# Fitting a nanobody to a bacterial Dabb family protein

A tyrosine on a helix, offering both an aromatic face and a hydrogen-bonding hydroxyl, marks the site on our target, a bacterial Dabb family protein. The binder is a nanobody, numbered sequentially along its chain. All structures and effects described here come from computation, not from experiment.

Target: MIQHIVLFRVKDGTPRELQQKACDRLEGLAGKIPGVRSLKAGLDIGVSGNFDFGLVAELDDQAALDRFSTDAGHLDVAYWILEFREEIAILDIAR

Starting nanobody: QVQLVESGGGVVQTGDSLMLSCTVSGHTSGLTGTGWFRQTPRKQREFVAAIDTIIGYTIYGNSVKGRFTVSRDNAKNMVYLRMNSLKPEDTAVYFCAVASPWYFDAYNPRTYQYWGQGTQVTVSS

Modelled complex:
């Protein structure tokens, strides 16, 4: 199993509502991609210096990660987030 | 593990058109973003254009918008840059590069994981 962790920092002035919508759209991918066991996303609690929102996904294996990475629905969300994100960080942990 | 080869560069005159090709080979799973950059001596690499090879999303740099078109041929693992209405200031070495959509900041060359060797485009006045 792979635990897939993604953190986003947004451009200055990005509305909180838009960030929540990003979390909702990311969670909307759950159950639509074979091998994605769970996907949860949420806003940071507001600690200075932290990223602004992120997700944790539980994936079956590398093949599930590859399917997730190239899924058209996920790509649509990713390119939409690109319009207002400033920084991204990714960590994939073998479990 | 990933190899990128640009082709189609050359010497042309102001107002001419030219098409560059980028062939991507090797293990490319997850690297669906393909960008074009250009560099002249003493300047930082400038973003030209990018395309996602799965969904076809395109992004253009301000200096080339309306003149350049990026496109793809997934059957051949190729991405193209069609350059119209070329100007002397378009003279540069043009590079293609690939990135994961998750790390993808199309404008930022540091977010691209693999780079080609470049192809020279020279536009004469």
């Amino acid at each position: 199993m792979i635990q897939h962790i993604v953190l986003f920092r947004v451009k200055d002035g990005t509305p909180r509502e838009l960030q929540q919508k990003a979390c909702d759209r990311l969670e909307g991918l759950a159950g639509k991609i074979p091998g994605v066991r769970s996907l949860k996303a949420g806003l940071d609690i507001g600690v200075s210096g932290n990223f602004d929102f992120g997700l944790v996904a539980e994936l079956d294996d590398q093949a599930a990660l590859d399917r997730f990475s190239t899924d058209a629905g996920h790509l649509d969300v990713a390119y939409w987030i690109l319009e207002f994100r400033e920084e991204i960080a990714i960590l994939d942990i073998a479990r | 593990q990933v190899q990128l080869v640009e082709s189609g560069g050359g010497v042309v005159q102001t107002g001419d058109s030219l098409m560059l090709s980028c062939t991507v080979s090797g293990h490319t799973s997850g690297l669906t973003g393909t960008g074009w950059f250009r560099q002249t001596p003493r300047k930082q690499r400038e973003f030209v254009a990018a395309i996602d090879t799965i969904i076809g999303y395109t992004i253009y740099g301000n200096s080339v918008k309306g003149r350049f078109t990026v496109s793809r041929d997934n059957a051949k693992n190729m991405v193209y840059l069609r350059m119209n209405s070329l100007k002397p200031e378009d003279t540069a070495v043009y590079f293609c590069a690939v990135a994961s959509p998750w790390y993808f900041d199309a404008y930022n060359p540091r977010t691209y994981q693999y780079w080609g060797q470049g192809t020279q485009v020279t536009v004469s006045s």

That tyrosine is the target's Y79. Nanobody residues D52, I55 and Y57 in the CDR2 loop gather around it, along with P101 and F104 in CDR3. Each candidate is built on and compared with the current lead, initially this starting design.

## I55D

What happens when aspartate replaces isoleucine in CDR2? I55D is predicted to destabilize the complex. The isoleucine rests against target residues A72, L75 and Y79, while the mutant cannot be placed reliably. A charged carboxylate probably loses too much hydration on this largely nonpolar patch.

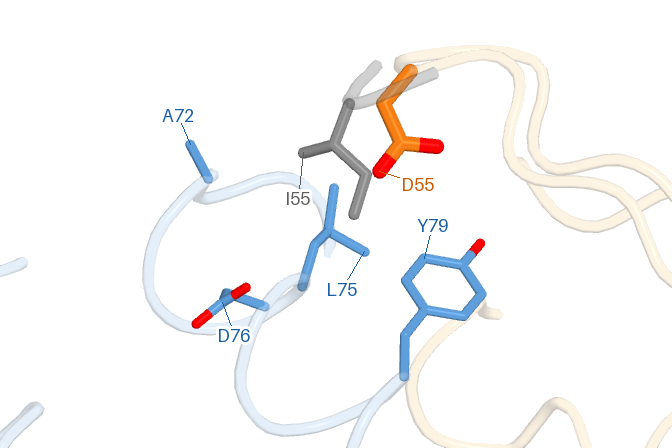
I55D beside target A72, L75 and Y79, with the old side chain gray, the new one orange and target residues blue. These views use one predicted model apiece and draw its polar contacts as dashes; the text goes by what most predictions agree on, which may be fewer bonds.

## G33V+D52L+F104R

How does one mutation in each binding loop fare? G33V+D52L+F104R lowers predicted stability and leaves the binding geometry uncertain. Leucine cannot reproduce the hydrogen bond from D52 to target Y79, and arginine brings charge where F104 meets target Y79 and L82. Either could hurt, as could the added bulk at 33.

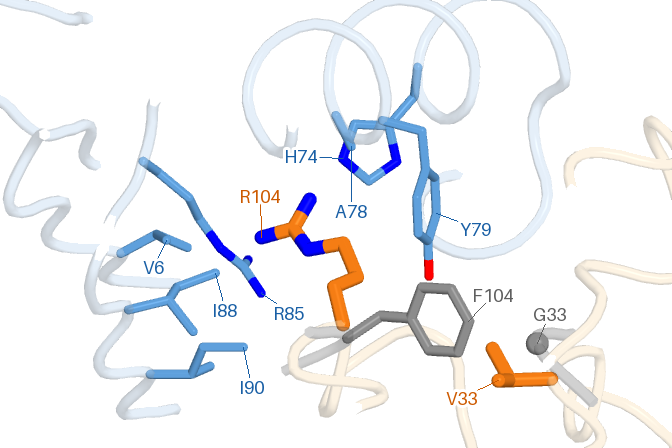
F104R and G33V with target residues including Y79, R85 and I88.

## S29F+W102F

What about phenylalanine in both CDR1 and CDR3? S29F+W102F is predicted to stabilize the complex and becomes the current lead. Position 29 trades a hydrogen bond to target D66 for a glancing contact. W102 lies against target F68, S69, H74 and I90 and hydrogen-bonds to H74 and, through backbone, R85. F102 instead nestles among target S69, H74, L75 and A78. The smaller ring may suit this helical surface better, though the mutations' effects cannot be separated.

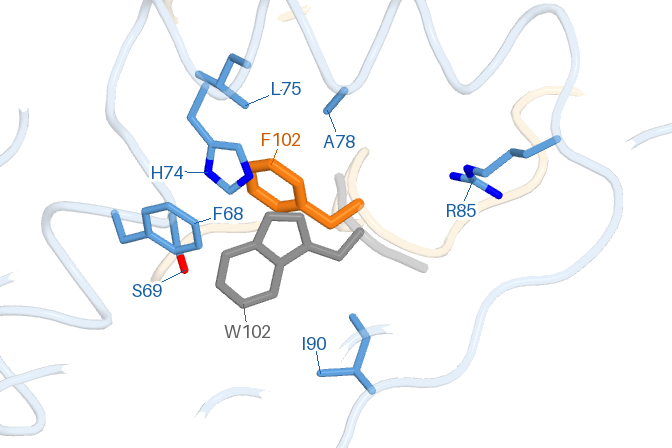
W102F amid target F68, S69, H74, L75 and A78.

## I54T+F102L+F104I

Suppose two CDR3 rings become aliphatic, and position 54 turns polar? I54T+F102L+F104I leaves predicted stability about the same, so it is not kept.

The nanobody shifts, however. Position 54 exchanges target T70 for A72, position 102 moves to target Y79, and position 104 leaves target Y79 and L82 for I90. Nanobody Y103 moves from target I90 to H74 and L75. The new contacts apparently offset the lost ones.

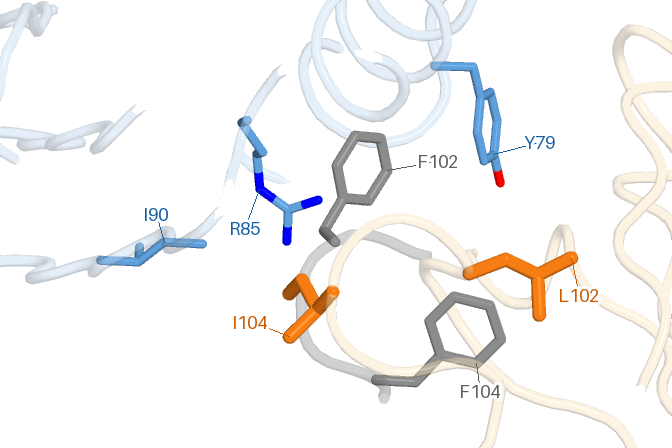
F102L and F104I near target Y79, R85 and I90, with the old binder laid onto the new pose.

## Y57I+F102W

What if tryptophan returns while position 57 becomes isoleucine? Y57I+F102W is predicted to destabilize the complex greatly, and no dependable pose emerges. Y57 in the current lead touches target Y79 and hydrogen-bonds to target E83, a bond isoleucine's side chain cannot make. Reversing the earlier change at 102 may add to the cost.

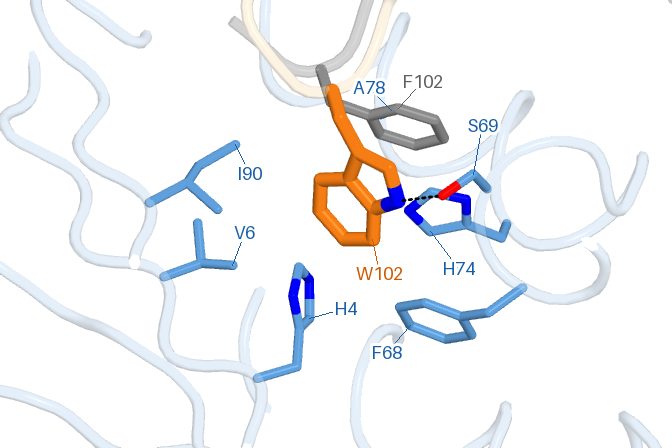
F102W with target residues including F68, S69, H74 and I90.

## I54Y

How does position 54 respond to a ring? Strong destabilization is predicted for I54Y. Isoleucine fits against target T70 and L75, and the longer, rigid tyrosine may crowd them, although the mutant's placement is too uncertain to show this.

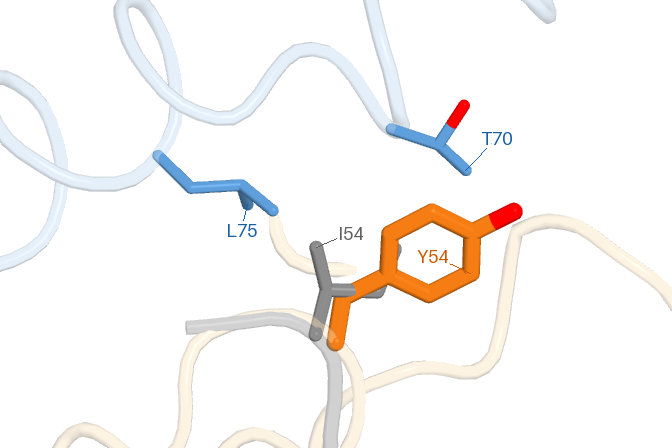
I54Y next to target T70 and L75.

## I55R+F102R+Y103F

What do two arginines and a phenylalanine bring? I55R+F102R+Y103F is predicted to destabilize the complex, with no clear binding arrangement. I55 and F102 both cover target L75, so charge there is plausibly costly. The effect of removing the hydroxyl from Y103, which lies on target I90, remains hidden.

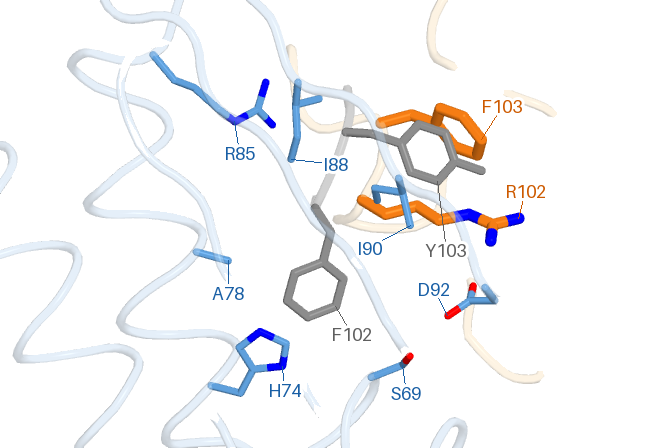
F102R and Y103F laid onto the earlier pose, near target H74, R85 and I90.

## G33K+D52E+I55N

How do lysine, glutamate and asparagine work around the target's tyrosine? The modelled complex is much less stable with G33K+D52E+I55N, and its geometry is unresolved. Lysine adds bulk where G33 grazes target Y79, glutamate lengthens that tyrosine's hydrogen-bond partner, and asparagine replaces a nonpolar contact. Each could contribute.

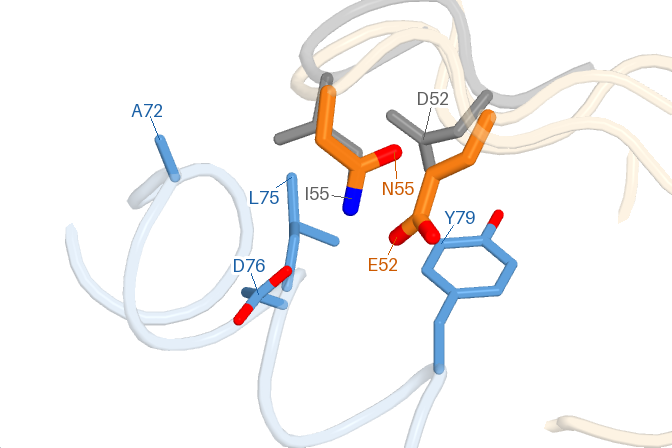
I55N and D52E laid onto the earlier pose, beside target A72, L75, D76 and Y79.

## T32H+Y57F

What follows from histidine at 32 and phenylalanine at 57? T32H+Y57F is predicted to destabilize the complex sharply, leaving no trustworthy pose. T32 only brushes target T70, L75 and Y79, and histidine may not fit there. Phenylalanine keeps the ring of Y57 but lacks the hydroxyl to bond with target E83.

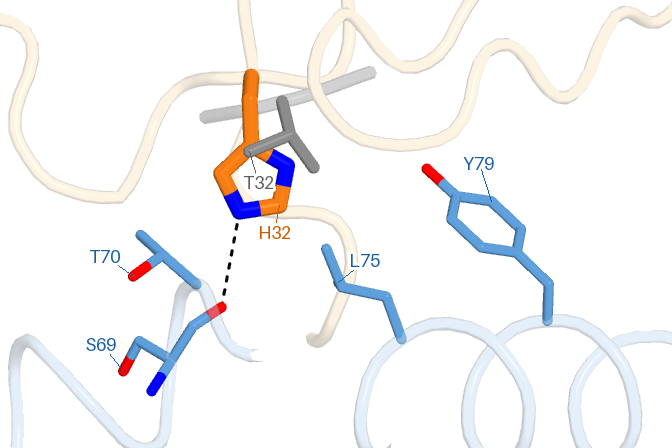
T32H near target S69, T70, L75 and Y79.

## F104Y

Does a hydroxyl at 104 make a difference? F104Y has little effect on predicted stability, and the current lead stays. Tyrosine keeps the backbone hydrogen bond with target R85 and gains a bond to target Y79, but loses contact with target L82. The gain and loss may cancel.

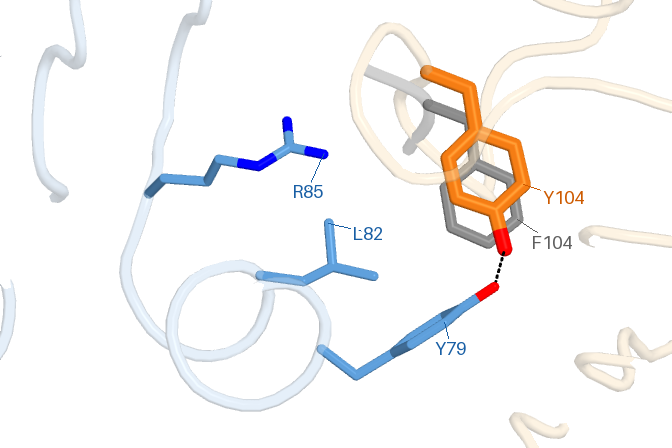
F104Y with target Y79, L82 and R85.

## G30L+F102N+Y103F

What if CDR1 gains a leucine while CDR3 takes asparagine and phenylalanine? G30L+F102N+Y103F is predicted to destabilize the complex, and its contacts cannot be assigned. In the current lead, G30 skims target T70 and Y103 meets target I90. Losing the F102 ring from target H74, L75 and A78 is one plausible cause.

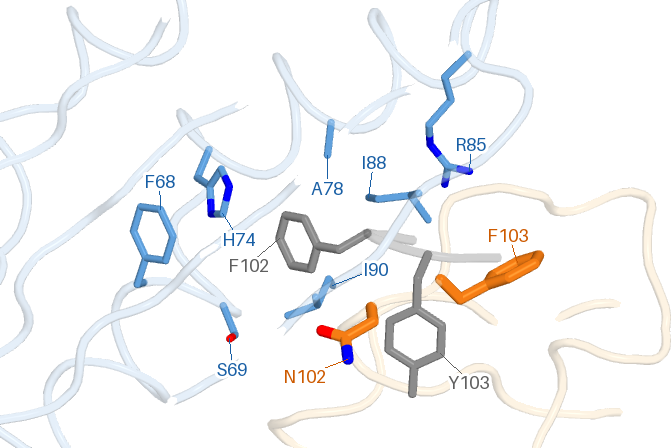
F102N and Y103F laid onto the earlier pose, near target S69, H74, A78 and I90.

## G33A

Does a single methyl group matter? G33A is predicted to stabilize the complex and is carried forward. Both glycine and alanine only graze target Y79, so the contacts do not explain the gain. Alanine may restrict the loop's flexibility while staying smaller than the valine and lysine tried earlier.

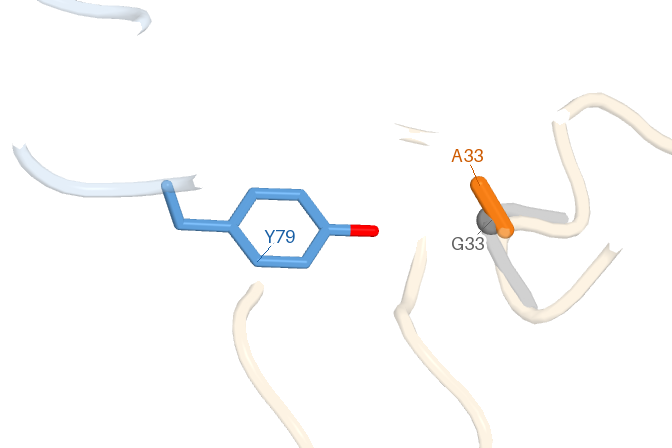
G33A beside target Y79.

## T32N+T34V+F104L

How do two CDR1 mutations combine with leucine at 104? The prediction for T32N+T34V+F104L is a more stable complex, making it the current lead. N32 contacts the target only lightly, and position 34 has no consistent contact before or after.

L104 gives up packing against target Y79 but retains target L82 and the backbone bond with R85. Nearby, nanobody F102 gains a backbone hydrogen bond with target R85, and Y103 reaches target I88. CDR3 may be seated better, though no single mutation can take the credit.

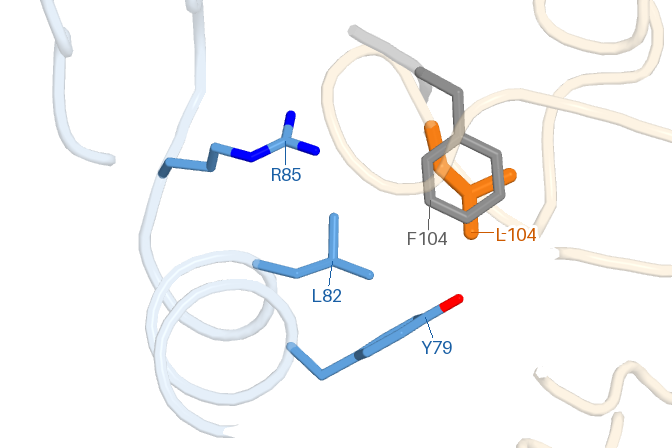
F104L among target Y79, L82 and R85.

## L104V

What does shortening that leucine do? L104V is predicted to destabilize the complex severely. Valine loses target L82 and barely reaches target R85. The bond from F102 to target R85 and the contact of Y103 with target I88 also vanish, suggesting that leucine helps position its neighbors in this pose.

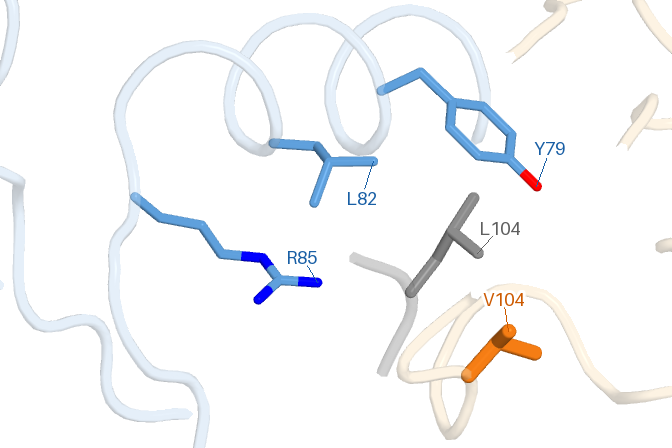
L104V with target Y79, L82 and R85.

## I55T

Can threonine, branched like isoleucine, stand in at 55? I55T reduces the predicted stability of the complex. Threonine still touches target L75 but loses A72 and Y79. As with aspartate, a smaller, more polar side chain seems to cover this patch poorly.

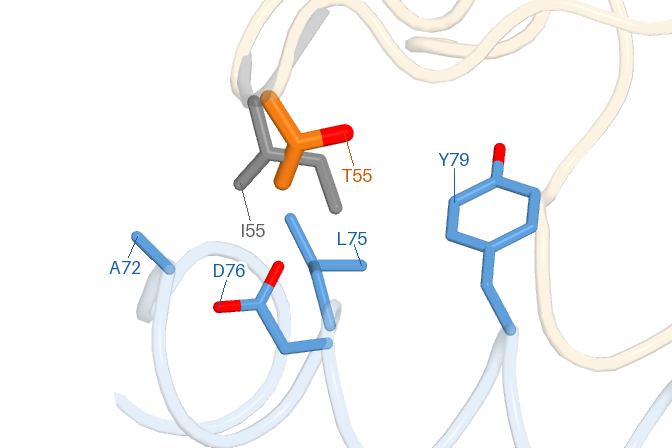
I55T beside target A72, L75, D76 and Y79.

## F29Y+I55E+Y57D

What comes of two acids in CDR2 and tyrosine at 29? A large destabilization is predicted for F29Y+I55E+Y57D, with no convincing placement. The acids replace side chains that lie against target Y79, and may be repelled by target D76 and E83. F29 rests on target D66 and T70 in the current lead, and the effect of adding its hydroxyl is unknown.

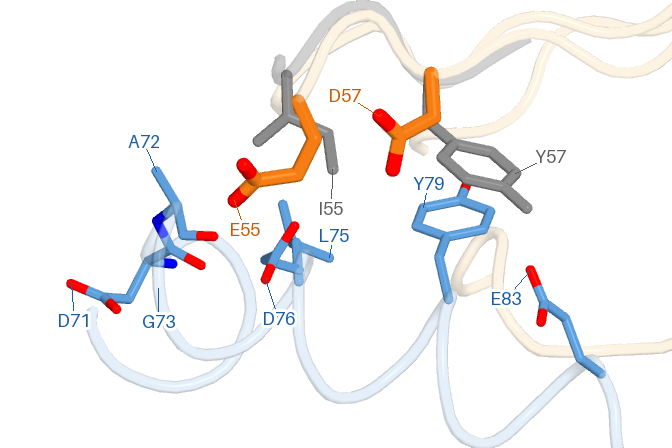
I55E and Y57D laid onto the earlier pose, near target L75, D76, Y79 and E83.

## F29N+F102T

How do small polar residues compare with these two phenylalanines? F29N+F102T is predicted to destabilize the complex. N29 loses target T70 and only skims D66. T102 touches target I90 instead of S69, H74, L75 and A78, and lacks the backbone bond with R85. Reduced packing at either position could be responsible.

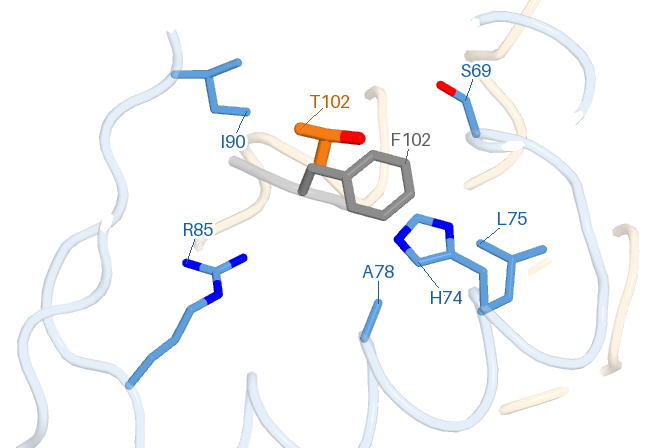
F102T with target S69, H74, L75, A78 and I90.

## N32V+F102L

What about leucine at 102 again, now with valine at 32? N32V+F102L makes the modelled complex far less stable. V32 gains contact with target T70, while nanobody F29 and I54 lose theirs. L102 keeps target S69 and H74 but not L75 or A78, and both it and nanobody P101 lose their backbone bonds with target R85. Valine may displace its neighbors, leucine may underfill its space, or both.

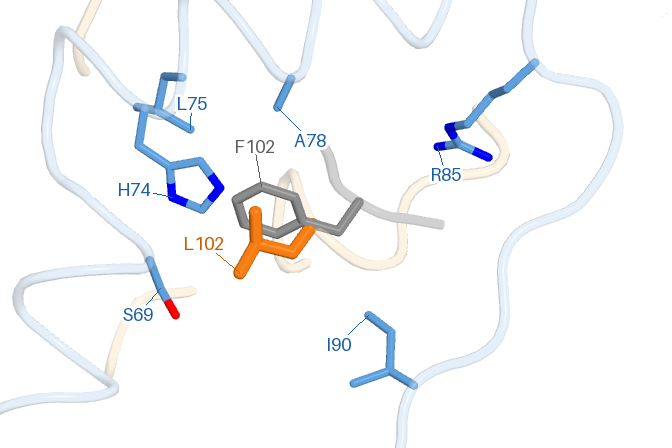
F102L amid target S69, H74, L75, A78 and R85.

## S29F+T32N+G33A+T34V+W102F+F104L

The best design carries these six mutations. It is predicted to form a far more stable complex than the starting nanobody, with moderate confidence in the modelled interface.

Final nanobody: QVQLVESGGGVVQTGDSLMLSCTVSGHTFGLNAVGWFRQTPRKQREFVAAIDTIIGYTIYGNSVKGRFTVSRDNAKNMVYLRMNSLKPEDTAVYFCAVASPFYLDAYNPRTYQYWGQGTQVTVSS

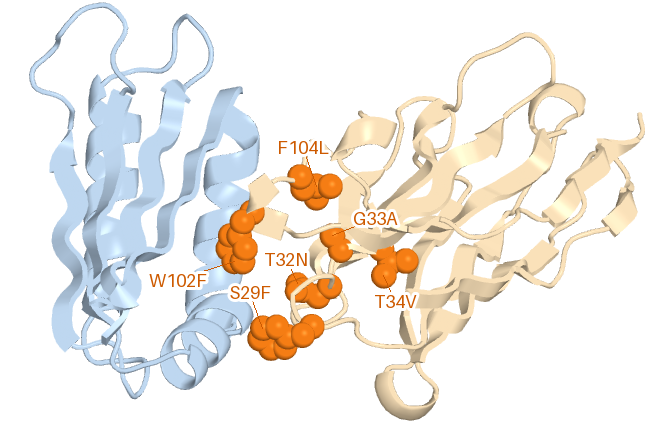
The final complex, with the target pale blue, the nanobody pale orange and side chains that differ from the start as orange spheres.

## What this target wants

The predictions favor a binder that covers target L75 and Y79 with nonpolar side chains and adds well-placed hydrogen bonds. In CDR2, that means isoleucines at 54 and 55, D52 bonding to target Y79, and Y57 reaching target E83. Single mutations support the isoleucines, whereas the evidence for D52 and Y57 comes from combinations.

In CDR3, the favored arrangement has P101 on target L75 and Y79, phenylalanine at 102 against target S69, H74, L75 and A78, and Y103 on target I88 and I90. Position 104 does best with a hydrophobic side chain long enough to reach target L82, such as leucine, and backbone hydrogen bonds tie the loop to target R85. In CDR1, alanine is preferred to glycine at 33, while F29, N32 and V34 have no separately established benefit.

The predictions argue against polar or charged residues at nanobody position 55, tyrosine at 54 and valine at 104. More tentatively, because the evidence comes from combined mutations, they also disfavor bulk at 33, polar or charged replacements at 102, and giving up the tyrosine at 57.